# Lab notebook: a 65-residue minibinder against a FAS1-like dehydratase domain protein

The target is a FAS1-like dehydratase domain-containing protein from Actinomycetes; the sequence shown may be only one domain of it.

Target sequence: MHELEAQFEQFVGEVAEPPRVARYAVNEAMIRNWVEAHDDRNPVYVDRDAARATGRDDLICPPAMITTWVMQGYRRWREVQQLRAEGQQESHAYSRLLALLDDHGFTSVVATGQEQEYLRELHPGDRVTCHFTIESISPLKRTGLGLGCFITLRKRYVDQRDELVVDERFVILRFNPGSKEIA

Starting binder, the first reference: MELDPLLKFLILYVLAISQFFVFFKGSKKKIVKDKNGNIISTTFKGPDDYTPEEIELQKEIIDFM

In silico complex, binder last:
């Protein structure tokens, strides 16, 4: 166990995976679909006159849409699934961390929380990129699910000028499900 | 379980858009203001509260996202 924990340091601060560049700029059509699906009636998302009345130059994107802009499409998802089925392992720091944990029996994962700081509004025409780093890895701890460690991923969403829009910490627990009875 | 690939993708996509983790029973959301804007902190379930089915689903969603 001490040997495994000593290996965590090589991952802390590393780029977890390549940046995800939004397939599309922020656009009114996707915003309209989102607000209808969520029954969000705030006029600043769909009515330019209403947005300008609040001091904005244009419509704004609902902040909760931030992850939507960088989600992968079906074609890319299928390519990744095929590569994994053929036994190819990604060499990103996050993938290597997960492989290390798998090799030691920490094969299960749950999300335990997140924090999101909203710094800037997005307008139609803005393009989002998300940058991923491994911010921290806890020592191995006993939990109700078994022995595991908490991994904090830092997700920084920037616009086309590299200005920070959302700063997010996403926390997962990677654990050994067979250790629940022992712990 | 083998689902049709398109159906599996659509299910994962819908779960991601719906912010699935926020709707887990027992999750708590807290908004904290700072100098530059709002911070939204969400505690999902505690480790003791997940069912095996929820754990397996999360593995797929975390990988998708």
């Amino acid at each position: 166990m001490h040997e495994l924990e000593a290996q965590f340091e090589q991952f802390v601060g590393e780029v977890a995976e390549p940046p995800r560049v939004a397939r599309y700029a922020v656009n009114e059509a996707m915003i309209r679909n989102w607000v209808e699906a969520h029954d969000d009636r705030n006029p600043v998302y769909v009515d330019r006159d209403a947005a300008r009345a609040t001091g904005r130059d244009d419509l704004i994107c609902p902040p909760a849409m931030i992850t939507t802009w960088v989600m992968q499409g079906y074609r890319r998802w299928r390519e990744v699934q095929q590569l994994r089925a053929e036994g190819q392992q990604e060499s990103h720091a996050y993938s290597r961390l997960l492989a290390l944990l798998d090799d030691h029996g920490f094969t299960s994962v749950v999300a335990t929380g997140q924090e999101q700081e909203y710094l800037r509004e997005l307008h139609p025409g803005d393009r989002v990129t998300c940058h991923f780093t491994i911010e921290s890895i806890s020592p191995l701890k006993r939990t109700g699910l078994g022995l595991g460690c908490f991994i904090t991923l830092r997700k920084r969403y920037v616009d086309q000028r590299d200005e920070l829009v959302v700063d997010e910490r996403f926390v997962i627990l990677r654990f050994n499900p067979g250790s629940k009875e022992i712990a | 379980m083998e689902l049709d690939p398109l159906l599996k993708f659509l299910i994962l996509y819908v779960l991601a858009i719906s912010q699935f983790f926020v709707f887990f029973k027992g999750s708590k959301k807290k908004i904290v203001k700072d100098k530059n804007g709002n911070i939204i902190s969400t505690t999902f379930k505690g480790p003791d509260d997940y069912t095996p089915e929820e754990i397996e689903l999360q593995k797929e969603i975390i990988d998708f996202m």

Every structure here is modelled, and whether a replacement strengthens, weakens or preserves binding is likewise a computed judgement, not a measurement.

## Tyr13 to Gln with Ile40 to Thr

Tyr13, on the binder's first helix, packs against the target's Met71. Ile40, on the second strand, pairs backbone to backbone with the target's Gln116 and packs on Tyr118.

This mutant is thought to leave the binder about as able to bind the target as before, so the reference stays.

Gln13 only grazes Met71 and Gln72. Thr40 keeps the pairing and the packing, and adds a hydrogen bond to Tyr118. That new bond may offset the weaker contact at 13, though the two effects cannot be separated.

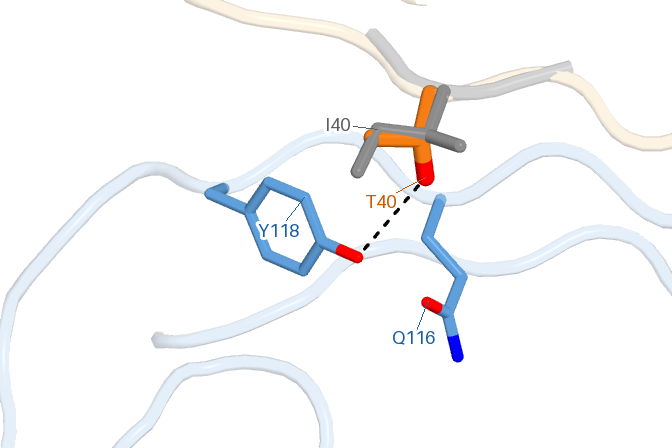
Close-up of Ile40 to Thr with the target's Gln116 and Tyr118; the old side chain is gray, the new one orange and the target's residues blue. Dashes in these pictures mark polar contacts in a single prediction; the text follows the consensus of the predictions, so the two can differ.

## Phe9 to Ile with Ile40 to Gln

Phe9, on the first helix, lies against the target's Gly73, Tyr74 and Trp77. Ile40 has the strand contacts described above.

Should both replacements be made, recognition of the target is predicted to deteriorate. The reference stays.

The model finds no dependable placement for this mutant, so there are no new contacts to read. Losing the aromatic ring at 9 is one plausible cause, but Gln40 arrives with it and could share the blame.

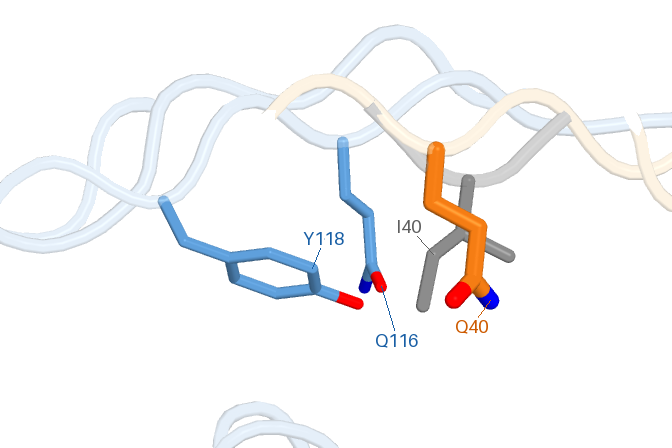
Close-up of Ile40 to Gln with the target's Gln116 and Tyr118.

## Phe9 to His

The same Phe9 is replaced alone, this time by a smaller, more polar ring.

With His9 the binder is expected to bind the target about as strongly. The reference stays.

His9 still packs on Tyr74 and Trp77 but no longer on Gly73. At the far end of the binder, Phe64 loses its packing on Met71 and its backbone hydrogen bond to Gln72. An aromatic ring of either kind probably suits the target's two aromatic side chains here.

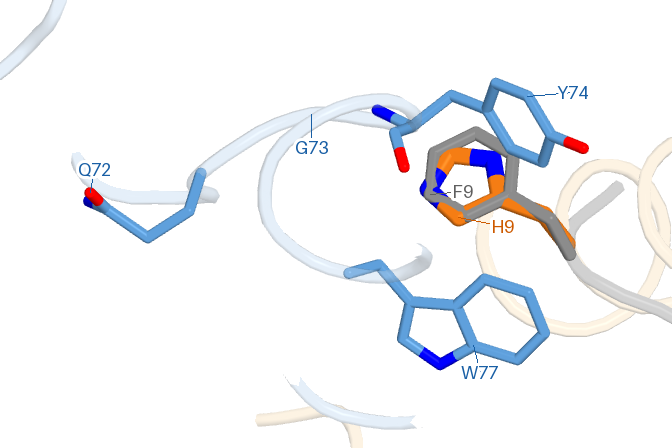
Close-up of Phe9 to His with the target's Gln72, Gly73, Tyr74 and Trp77.

## Asn38 to Ser with Phe44 to Leu

Asn38, in the loop before the second strand, pairs through its backbone with the target's Tyr118. Phe44, on that strand, packs along Ala111 to Gln114 and on Phe170, and pairs through its backbone with Thr112.

There is reason to predict that this pair makes binding neither clearly stronger nor clearly weaker. The reference stays.

Ser38 merely skims Gln116 and Tyr118. Leu44 keeps the backbone pairing and packs on Ala111 and Thr112 only. The preserved pairing may matter more than the lost packing.

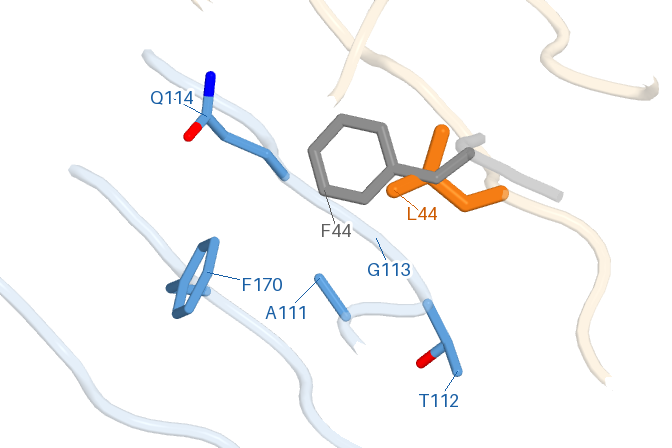
Close-up of Phe44 to Leu with the target's Ala111, Thr112, Gly113, Gln114 and Phe170.

## Phe64 to Trp

Phe64, near the end of the second helix, packs on the target's Met71 and Trp77, and its backbone hydrogen-bonds to Gln72.

Set against the reference, this mutant's predicted binding is judged roughly equivalent. The reference stays.

Trp64 holds Met71 and Trp77, its side chain now bonds to the backbone of Gln72, and its own backbone reaches the target's Arg20. The neighbouring Asp63 picks up contacts with Arg20 and Tyr94. A larger aromatic seems to do the same job as Phe.

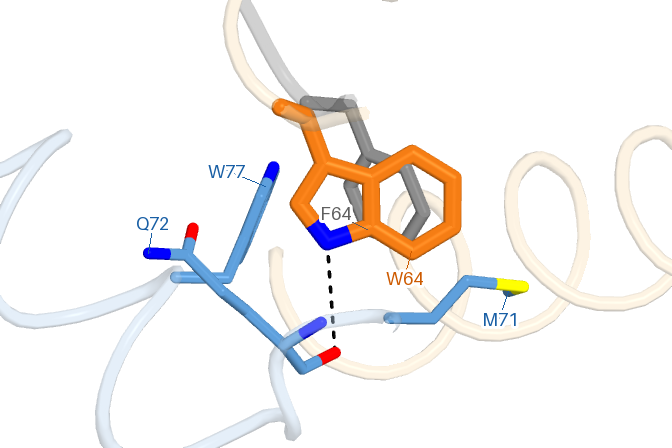
Close-up of Phe64 to Trp with the target's Met71, Gln72 and Trp77.

## Phe20 to Arg with Phe23 to Leu

Both residues sit on the first helix, and neither has a steady contact with the target.

Where both replacements are made, predicted affinity climbs by a large margin. This mutant becomes the new reference.

Arg20 and Leu23 still make no steady contact themselves. The changes appear nearby: Asn38 now hydrogen-bonds to the target's Arg56, Ile39 moves from Glu117 to Tyr118, and Ile40 pairs with Tyr118 through its backbone. These shifts do not obviously explain so large a gain, and the two replacements are not tested apart.

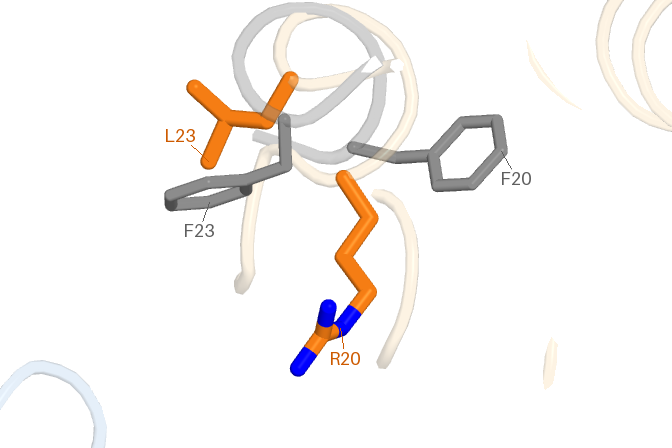
Close-up of Phe23 to Leu and Phe20 to Arg, with no target residue near enough to be drawn.

## Asn38 to Leu with Ile39 to Met

In the new reference, Asn38 hydrogen-bonds to the target's Arg56 and Ile39 packs on Tyr118.

This mutant is thought to leave the binder less able to bind the target. The reference stays.

The binder settles into a shifted pose. Leu38 pairs with and packs on Tyr118, Met39 moves to Glu117, and Ile40 pairs with Gln116 again, as in the starting design. Leu cannot replace the polar contact with Arg56, which may contribute, but Met39 changes at the same time.

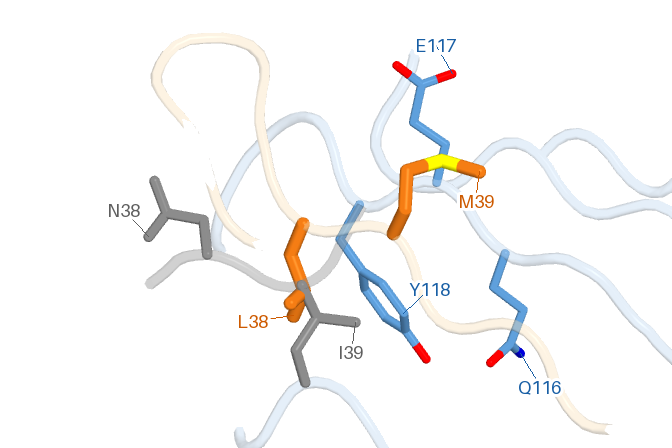
Close-up of Asn38 to Leu and Ile39 to Met with the target's Gln116, Glu117 and Tyr118, the old binder laid onto the new pose.

## Leu12 to His

Leu12, on the first helix, packs on the target's Trp77.

Should this single replacement be made, recognition of the target is predicted to deteriorate severely. The reference stays.

His12 has no steady target contact, and the pose shifts. Asn38 loses Arg56, Phe21 loses Phe170, and Ile40 returns to Gln116. A more polar side chain is probably a poor substitute for Leu beside Trp77.

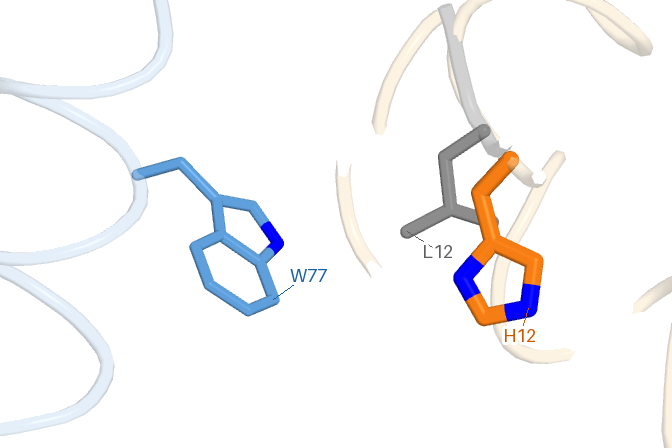
Close-up of Leu12 to His with the target's Trp77.

## Thr42 to Leu

Thr42, on the second strand, pairs through its backbone with the target's Gln116, and both packs on and hydrogen-bonds to Tyr118.

With Leu42 the binder is predicted to bind the target more strongly. It becomes the new reference.

Leu42 gives up the hydrogen bond to Tyr118 but keeps the pairing and the packing. Elsewhere, Gln19 gains a hydrogen bond to Gln114, and Leu23 now packs on Ala111 and Phe170, while Phe21 and Ile62 let go of Phe170. The likely benefit is a larger apolar side chain against the Tyr118 ring.

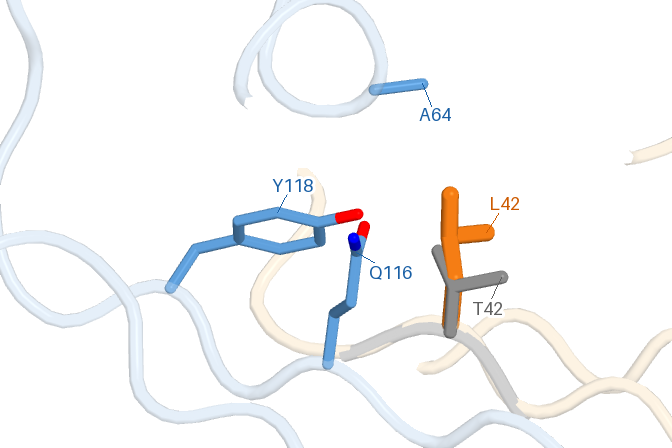
Close-up of Thr42 to Leu with the target's Ala64, Gln116 and Tyr118.

## Asn38 to Asp

Asn38 still hydrogen-bonds to the target's Arg56.

There is reason to predict that this replacement makes binding neither much stronger nor much weaker. The reference stays.

Asp38 forms a salt bridge with Arg56, but also sits close to the target's Glu121, which carries the same negative charge. Attraction and repulsion plausibly cancel.

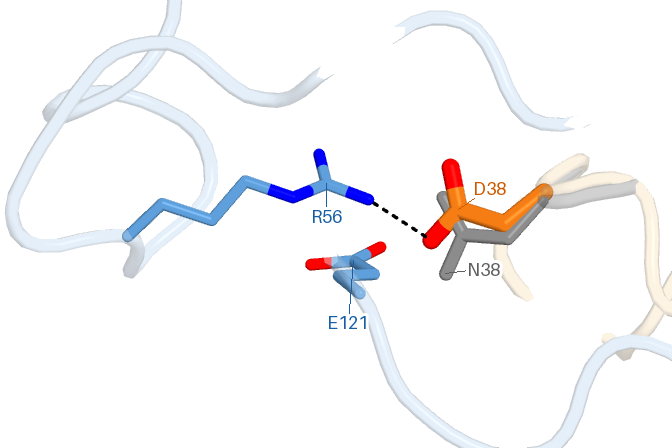
Close-up of Asn38 to Asp with the target's Arg56 and Glu121.

## Gln19 to Tyr with Phe44 to Ile

Gln19, on the first helix, hydrogen-bonds to the target's Gln114. Phe44 pairs with the same residue through its backbone.

Set against the reference, this mutant's predicted binding is judged better. It becomes the new reference.

Tyr19 keeps the hydrogen bond and adds packing on Thr67 and Gln114. Ile44 retains the backbone pairing. Arg20 now hydrogen-bonds to Gln114 and Gln116, and Phe24 packs on Phe170, while Met65 leaves Phe170. Tyr offers both a ring and a polar group, which may help, but the share owed to Ile44 is unknown.

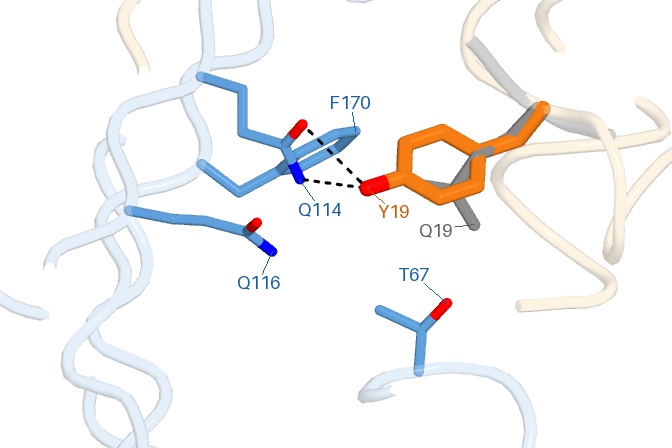
Close-up of Gln19 to Tyr with the target's Thr67, Gln114, Gln116 and Phe170.

## Phe9 to Leu with Ser41 to Leu

Phe9 still packs on the target's Gly73, Tyr74 and Trp77. Ser41, on the second strand, just skims Gln116, Glu117 and Tyr118.

Where both replacements are made, predicted affinity slips a long way. The reference stays.

Leu9 hardly meets Tyr74, whereas Leu41 pairs with Gln116 and packs on Tyr118. The pose shifts, and Tyr13 loses Met71 while Pro5 leaves Arg78. The missing ring at 9 may contribute, but Leu41 could equally be disruptive.

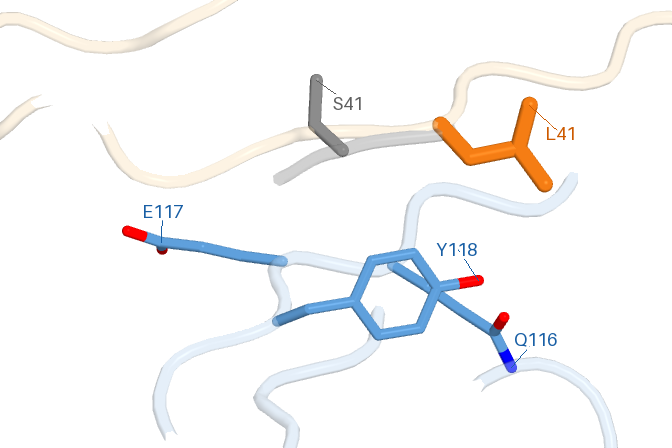
Close-up of Ser41 to Leu with the target's Gln116, Glu117 and Tyr118.

## Phe9 to Glu with Arg20 to Met

Phe9 has the contacts just described. The binder's Arg20 hydrogen-bonds to the target's Gln114 and Gln116.

This mutant is thought to leave the binder far less able to bind the target. The reference stays.

Glu9 packs on and hydrogen-bonds to Tyr74 but loses Trp77. Met20 only brushes Trp34, His38, Ala64 and Gln114. Pro5, Lys8 and Tyr13 also lose their contacts. Each replacement removes favourable chemistry, a ring in one case and a polar, charged group in the other, so the blame cannot be divided.

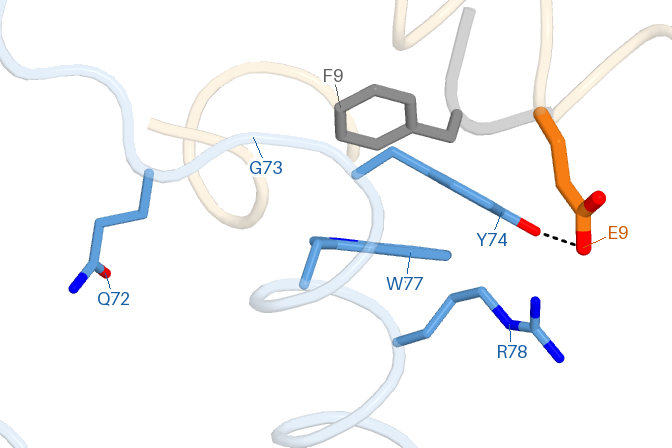
Close-up of Phe9 to Glu with the target's Gln72, Gly73, Tyr74, Trp77 and Arg78.

## Tyr19 to Phe with Phe64 to Leu

Tyr19 packs on the target's Thr67 and Gln114 and hydrogen-bonds to Gln114. Phe64 packs on Trp77, and its backbone bonds to Gln72.

Should both replacements be made, recognition of the target is predicted to deteriorate badly. The reference stays.

Phe19 keeps the packing but, lacking a hydroxyl, not the hydrogen bond. Leu64 packs on Met71 and Gln72 instead of Trp77, though its backbone still bonds to Gln72. Either loss could matter.

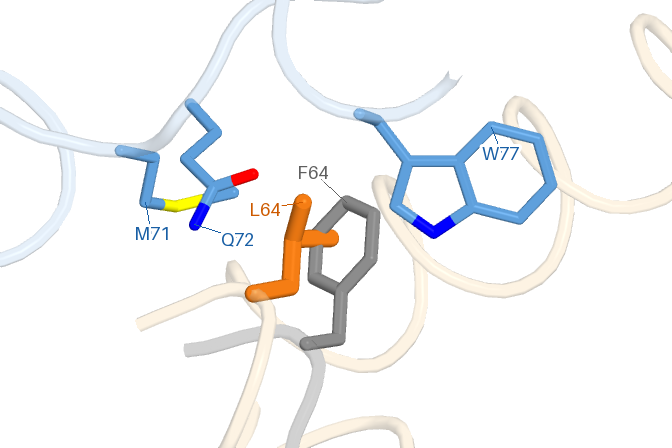
Close-up of Phe64 to Leu with the target's Met71, Gln72 and Trp77.

## Lys8 to Asp with Phe64 to Leu

Lys8, on the first helix, packs on the target's Trp77, as does Phe64.

With both replacements the binder is expected to bind the target much less strongly. The reference stays.

Asp8 scarcely reaches Trp77. Leu64 packs on Met71, and its backbone bonds to the target's Arg20 rather than Gln72. Leu12 regains Trp77, evidently without compensating. Asp is shorter than Lys and of opposite charge, which may hurt, but Leu64 is again a possible culprit.

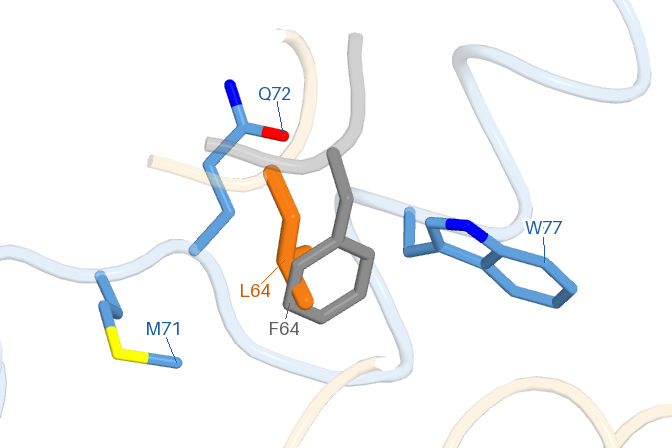
Close-up of Phe64 to Leu, made alongside Lys8 to Asp, with the target's Met71, Gln72 and Trp77.

## The final reference

The best design is the Gln19 to Tyr, Phe44 to Ile mutant, which also carries Arg20, Leu23 and Leu42. It is predicted to bind far better than the starting design, and its modelled interface is a confident one.

Final binder: MELDPLLKFLILYVLAISYRFVLFKGSKKKIVKDKNGNIISLTIKGPDDYTPEEIELQKEIIDFM

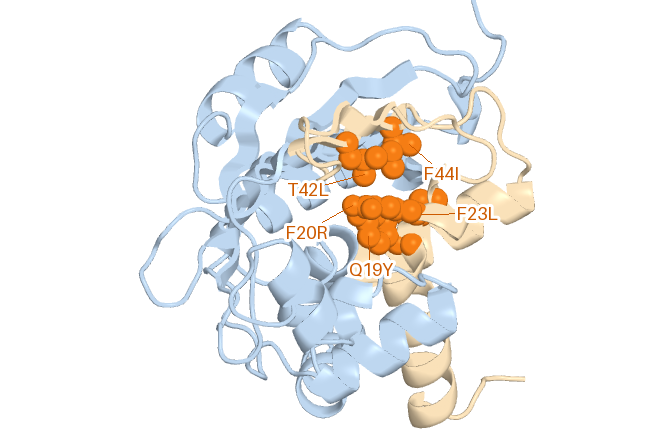
The whole final complex, with the target pale blue, the binder pale orange and the side chains that differ from the start shown as orange spheres.

## What this target wants from a binder

The predictions favor an aromatic side chain at 9, against the target's Tyr74 and Trp77. His is tolerated there; Ile, Leu and Glu all accompany losses, though never alone. Position 12 favors apolar Leu over His, the clearest single loss, even though Leu12 has no steady contact in the final model. At 64, Phe and Trp serve equally well, while Leu appears in two poor pairs. Lys8 is best kept, with the same caution about its partner.

Along the second strand, backbone pairing with the target's Gln114, Gln116 and Tyr118 carries much of the contact. Leu at 42 is favored on its own evidence. Position 44 accepts Phe, Leu or Ile in the pairs tried. At 38, a small or polar residue is safer than Leu, and Asp gains nothing over Asn.

Tyr19 and Arg20 suit the polar Gln114 and Gln116, though neither is tested alone. On the second helix, Ile55, Gln58, Lys59 and Ile62 cover Val109, Val110 and their neighbours; they are never varied, so keeping them is the cautious choice.